Student: What is the target, and where does the binder sit?

Tutor: It is a DUF5678 domain-containing protein from an unclassified Leptolyngbya. The binder, a nanobody, is modelled against a site made of helices, loops and a little strand.

Student: Here is the target sequence: MSVSQERLNYPSAEVLAYMEQQAEEFEKMRSQLVKTHLGQYVWFESGQVLDADKDFEALAIRVCQEDENRPLFIKKVLLQDPHLIVRTPFR

And the starting nanobody, numbered sequentially rather than by an antibody scheme: QVQLQESGGGLVQAGGSLRLSCAVSGIIFSEAFLYWYRQAPGKQRELVAIITRSGTTKYADSAKGRFTISRDNTKNTVYLQMDNLKPEDTAVYYCNAFYESLKYWGQGTQVTVSS

In silico complex, binder last:
């Protein structure tokens, strides 16, 4: 039995932790980010906005050209994230 | 387990055509941005073409007018039609998918254009 297929293109625990950390850091900075980037998508890493655009597709095109292998945290800057109606543990 | 498998590469004479295919599994294909990159020996990997979720396409200057990227969401496959090929198009061509903030790469397919 080989484990090679699980290692080809599967997010590691390190990648998932990175994304969670960026989400936490984004939240800490939300009040400042809305002063400069309200309504924009930001490529955000460790307290810094690396690139931004109001158009998600335009930003995604640029960001995907930059670094082939690292995780990319992209989030729209709003005063408050849209409210989720229901979160189920099965989804 | 995200997998990208390129096919369709080979040897072709200058002026000829090839169609590359990349079959993708393990993601919701319709939600991905799809890319073709290439890398010639001793050179940096370079973008060739992009197709977005909405079907908008963009091309590198070297490909414009000769290459066409397309996608078939029912077959989870992205294509690169390459026409009027030149020796300088010789490279390994890589499929890439950007999905949920991560980039996923295929292993590449060799294209060789002889004069």
């Amino acid at each position: 039995m080989s484990v090679s297929q699980e290692r080809l293109n599967y997010p590691s625990a390190e990648v998932l932790a990175y994304m969670e950390q960026q989400a936490e850091e984004f939240e800490k900075m939300r009040s400042q980010l809305v002063k400069t980037h309200l309504g924009q998508y930001v490529w955000f890493e460790s307290g810094q906005v690396l690139d931004a655009d109001k158009d998600f597709e335009a930003l995604a095109i640029r960001v995907c050209q930059e670094d082939e292998n690292r995780p990319l945290f992209i989030k729209k800057v709003l005063l408050q994230d849209p409210h989720l109606i229901v979160r189920t543990p099965f989804r | 387990q995200v997998q990208l498998q390129e096919s369709g590469g080979g040897l072709v004479q200058a002026g000829g055509s090839l169609r590359l295919s990349c079959a993708v599994s393990g993601i919701i294909f319709s939600e991905a941005f799809l890319y073709w990159y290439r890398q010639a020996p001793g050179k940096q990997r370079e973008l060739v073409a992009i197709i977005t979720r909405s079907g908008t396409t963009k091309y590198a200057d070297s490909a414009k007018g000769r290459f066409t990227i397309s996608r078939d969401n029912t077959k989870n496959t992205v294509y690169l039609q390459m026409d009027n090929l030149k020796p300088e198009d010789t490279a390994v061509y890589y499929c890439n998918a950007f999905y949920e903030s991560l980039k996923y790469w295929g292993q590449g397919t060799q294209v060789t254009v002889s004069s």

How do we know what happens between them?

Tutor: Structures and effects on binding all come from computation, with nothing measured in a lab.

Student: What does K103S do in the binder's CDR3?

Tutor: It is predicted to be deleterious. K103 hydrogen-bonds to the backbone of target D67 and lies against E68 and L72. Serine is probably too short to do the same, though the variant cannot be placed reliably.

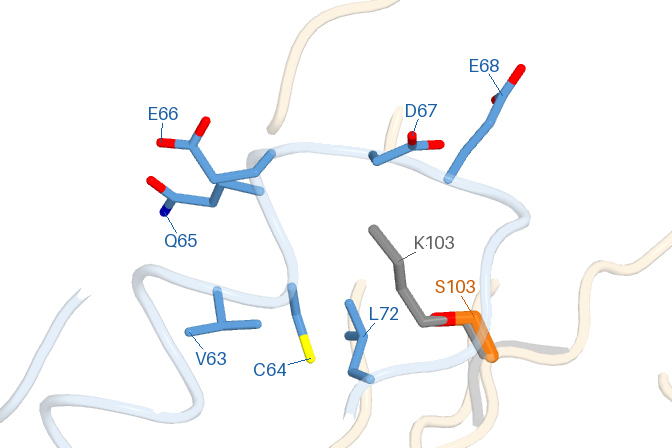
K103S, overlaid on the earlier design's pose, with the old side chain in gray, the new in orange and target residues including D67, E68 and L72 in blue. Each close-up shows one of several predicted models, with close polar atoms joined by dashes; the description keeps to bonds found in a majority of the models.

Student: And F98R, in the same loop?

Tutor: Predicted affinity is lower. F98 rests on target C64 and I74. Arginine's position is uncertain, but its charge would plausibly suit this nonpolar patch poorly.

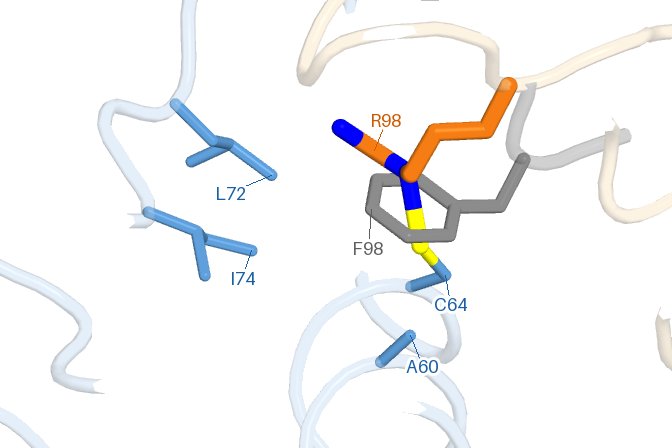
F98R beside target A60, C64, L72 and I74.

Student: What about L102F, also in CDR3?

Tutor: That is predicted to be neutral, so leucine stays. L102 touches target P11; with no dependable pose for the variant, I cannot say whether phenylalanine does too.

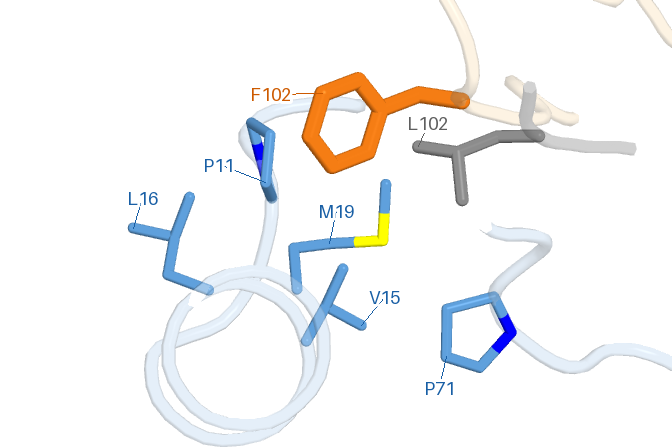
L102F near target P11, V15 and M19.

Student: Next door, how does S101F fare?

Tutor: Predicted affinity is about the same. S101 only grazes target M19, L72 and I74. Phenylalanine settles against target F56 and I74, and binder K103 gains a hydrogen bond to the backbone of target E66. These contacts don't explain the lack of benefit, and the change is not kept.

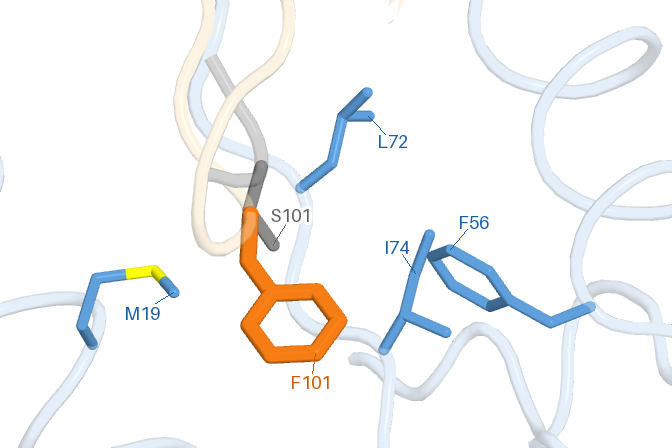
S101F among target M19, F56, L72 and I74.

Student: And S101R?

Tutor: It too is predicted to be neutral and is left behind. Arginine reaches further than serine, hydrogen-bonding to the backbone of target I74, but comes close to target K75. Repulsion between the positive charges may cancel the gain.

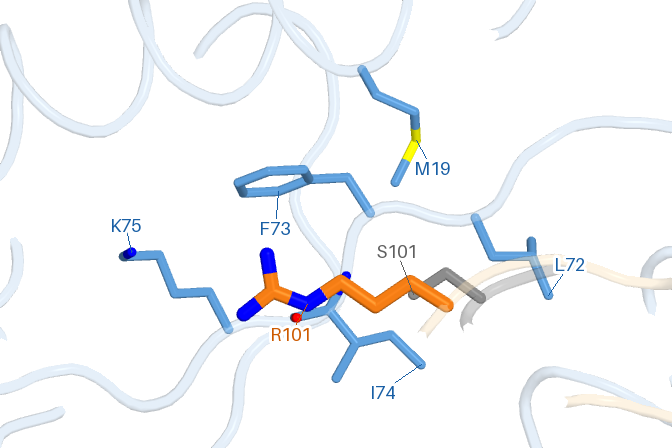
S101R with target M19, I74 and K75.

Student: What happens with S54R in CDR2 plus Y104H in CDR3?

Tutor: Together they lower predicted affinity. S54 hydrogen-bonds to target E57, and Y104 leans on target N9. Either contact might be disturbed, but the variant's geometry is unclear, and neither change can be blamed alone.

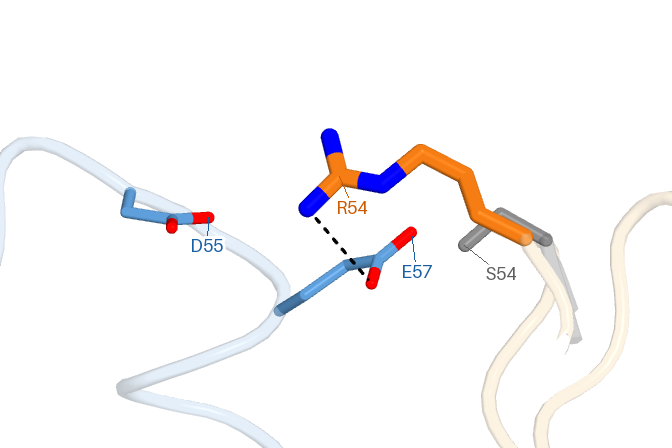
S54R near target D55 and E57.

Student: How about K103N?

Tutor: It is predicted to be deleterious, with no trustworthy pose. Asparagine, like serine, can form hydrogen bonds, so lysine's reach toward target D67, its positive charge near E68, or both seem to matter.

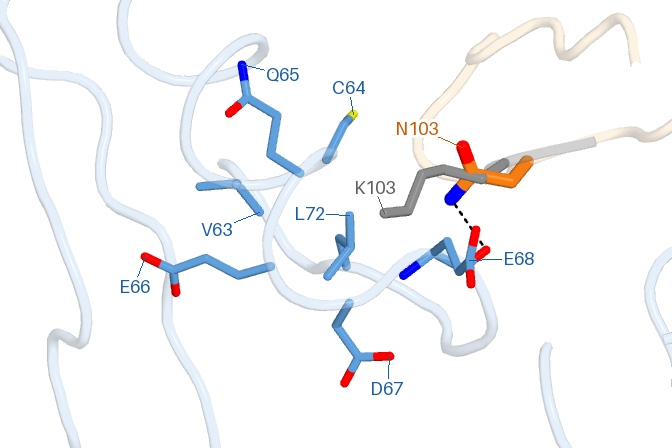
K103N alongside target D67, E68 and L72.

Student: And F98S?

Tutor: Predicted affinity drops, and the placement is again unresolved. Since both serine and arginine fall short, the likely common cause is losing the nonpolar ring against target C64 and I74.

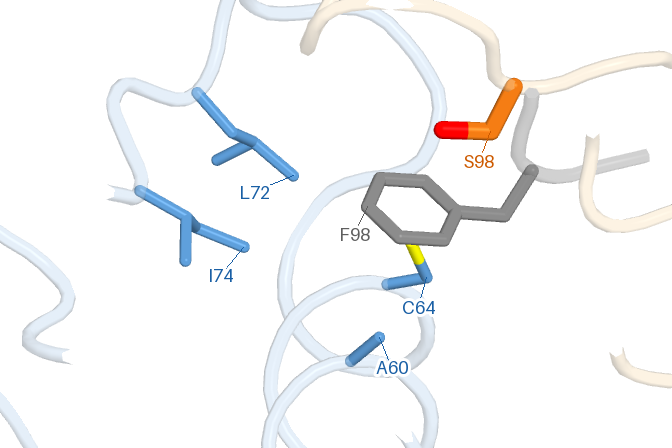
F98S with target A60, C64, L72 and I74.

Student: What of F33L in CDR1 combined with Y104L?

Tutor: The pair is predicted to be neutral and is not adopted. F33 covers target F56, E57 and A60, which leucine merely brushes, and L104 loses tyrosine's contact with target N9. Meanwhile, target E57 trades its hydrogen bond with binder S54 for a salt bridge and a backbone hydrogen bond from binder R53, perhaps offsetting the lost packing.

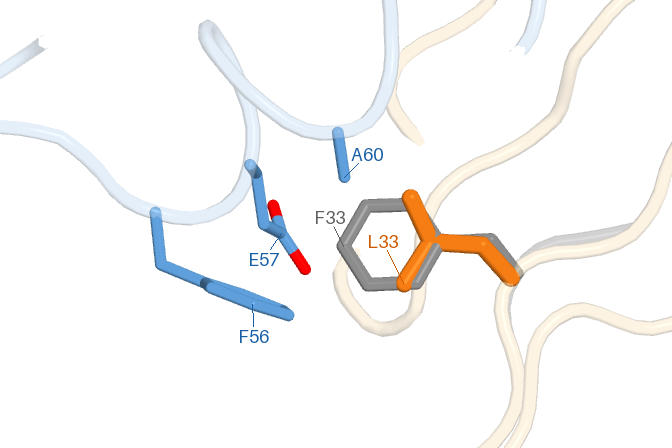
F33L opposite target F56, E57 and A60.

Student: What does L102I do?

Tutor: It leaves predicted affinity essentially unchanged. Isoleucine meets target P11 as leucine does, which fits their similar size and nonpolar character. Leucine is retained.

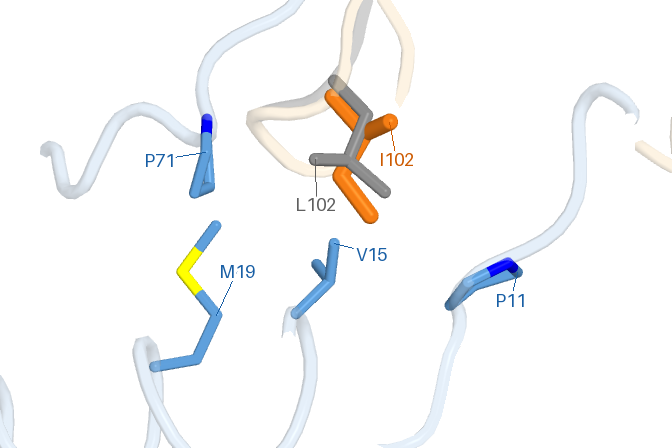
L102I beside target P11, V15 and M19.

Student: And T52L, in CDR2?

Tutor: This variant has lower predicted affinity. T52 sits against target E57 and I61. No clear pose emerges with leucine, which may be too bulky there or miss threonine's hydroxyl beside the acidic E57.

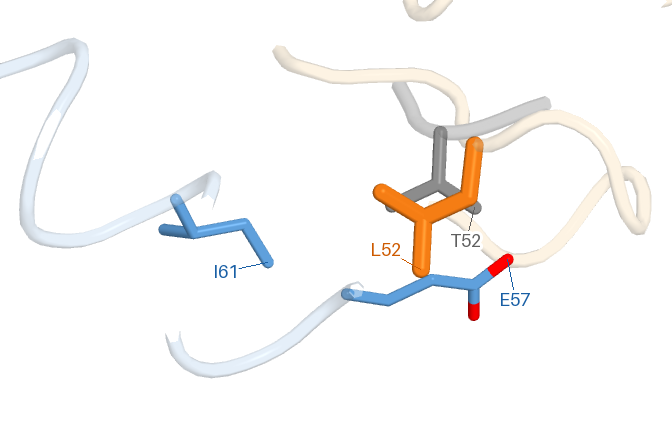
T52L with target E57 and I61.

Student: Suppose T52K comes with S101W?

Tutor: The combination is predicted to be deleterious. Lysine might crowd target E57 and I61, or tryptophan might overfill the space by target M19, L72 and I74. Without a reliable structure or either change alone, the cause stays open.

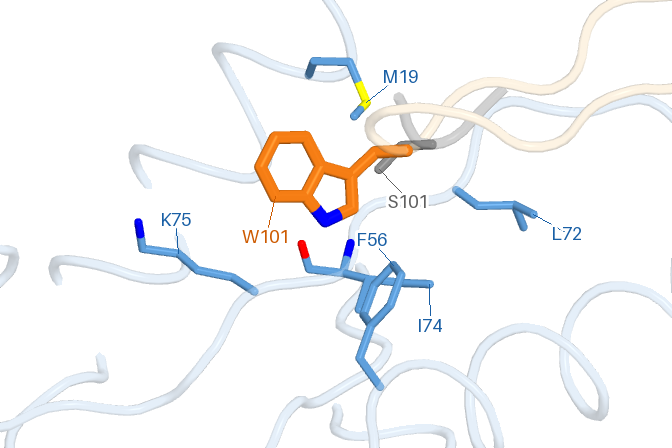
S101W amid target M19, F56, L72 and I74.

Student: What about S101L?

Tutor: It is predicted to be beneficial, and replaces the starting nanobody as the best design so far. Where serine hardly reaches, leucine nestles against target M19 and I74. As phenylalanine and arginine are neutral here, I infer that this patch rewards a nonpolar side chain of a particular size and shape.

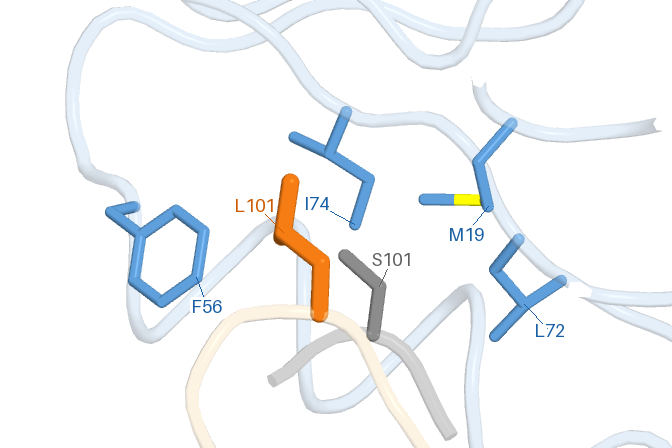
S101L among target M19, F56, L72 and I74.

Student: On that background, what does Y35M do in CDR1?

Tutor: Predicted affinity is higher, so M35 is carried forward with L101. Both tyrosine and methionine contact target C64, so the contacts alone don't explain the gain. A flexible, nonpolar chain may simply fit the helix better.

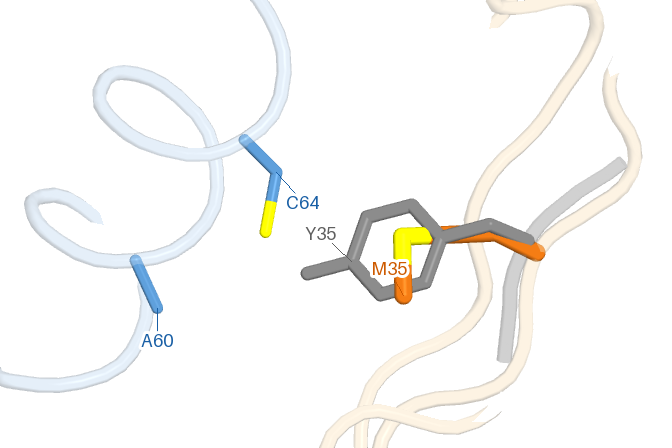
Y35M next to target A60 and C64.

Student: And adding R53P and K58H in CDR2?

Tutor: The pair is predicted to be beneficial, and both join the best design so far. R53 lies against target F56, whereas proline only skims E57. H58 keeps lysine's contacts with target I61 and Q65 and adds a hydrogen bond to Q65. That bond may help, or proline may stiffen the loop; the credit cannot be divided.

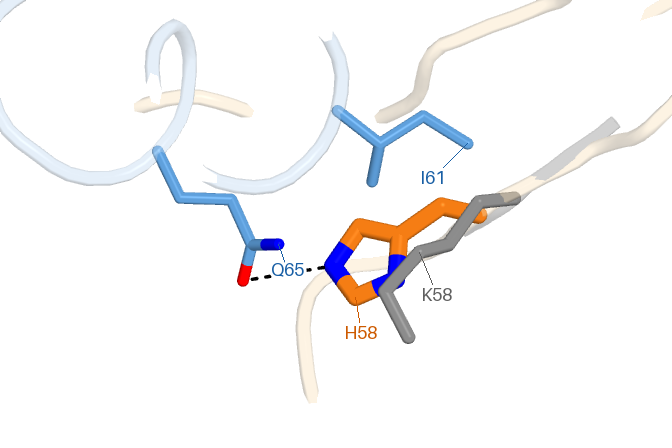
K58H facing target I61 and Q65.

Student: How does L102A fare from there?

Tutor: Predicted affinity is lower, so L102 stays. Alanine loses the contact with target P11 and finds no stable substitute. With isoleucine and phenylalanine tolerated earlier, this position appears to need nonpolar bulk more than one exact shape.

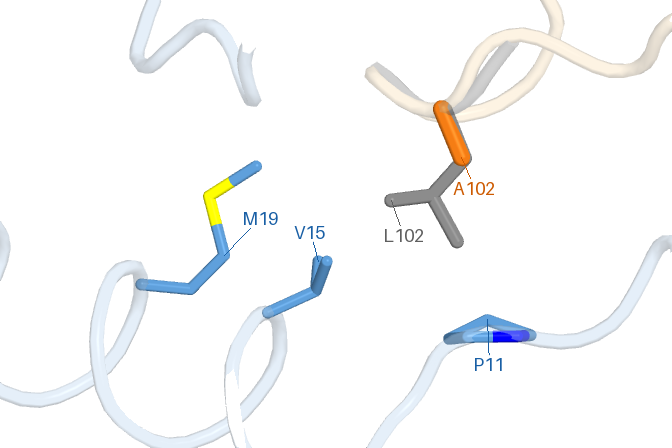
L102A near target P11, V15 and M19.

Student: Where does that leave the design?

Tutor: The overall best carries Y35M, R53P, K58H and S101L. Its predicted affinity is far higher than at the start, and its interface is modelled with confidence.

Its sequence is: QVQLQESGGGLVQAGGSLRLSCAVSGIIFSEAFLMWYRQAPGKQRELVAIITPSGTTHYADSAKGRFTISRDNTKNTVYLQMDNLKPEDTAVYYCNAFYELLKYWGQGTQVTVSS

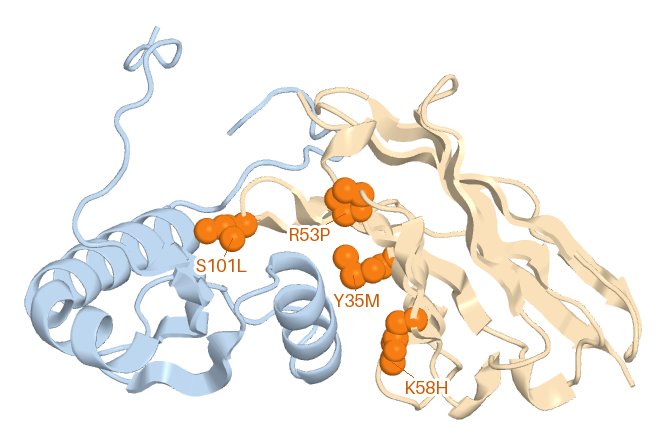
The whole final complex, with the target in pale blue, the binder in pale orange and the side chains from Y35M, R53P, K58H and S101L as orange spheres.

Student: So what does this target want from a binder?

Tutor: The predictions favor nonpolar side chains in CDR3: in the final model, aromatic F98 meets target L72, medium-sized L101 meets I74, and L102 meets P11. Beside them, they favor the long, positive K103, which hydrogen-bonds to the backbone of target D67 and E68.

Along the target's helical surface, they favor methionine at binder position 35 against C64, and the small hydroxyl-bearing T52, which joins binder S54 in hydrogen-bonding to target E57. Binder H58, bonded to target Q65, is supported in combination with P53. The framework also takes part, with R45 forming a salt bridge to target E68 and the W105 backbone bonding to target N9, though no variant probes either.

The predictions argue against short, uncharged polar residues at binder position 103, serine or arginine at 98, alanine at 102 and leucine at 52, as well as the pairs S54R with Y104H and T52K with S101W. At 101, extra contacts alone are not enough: of the side chains tried singly, only leucine raises predicted affinity.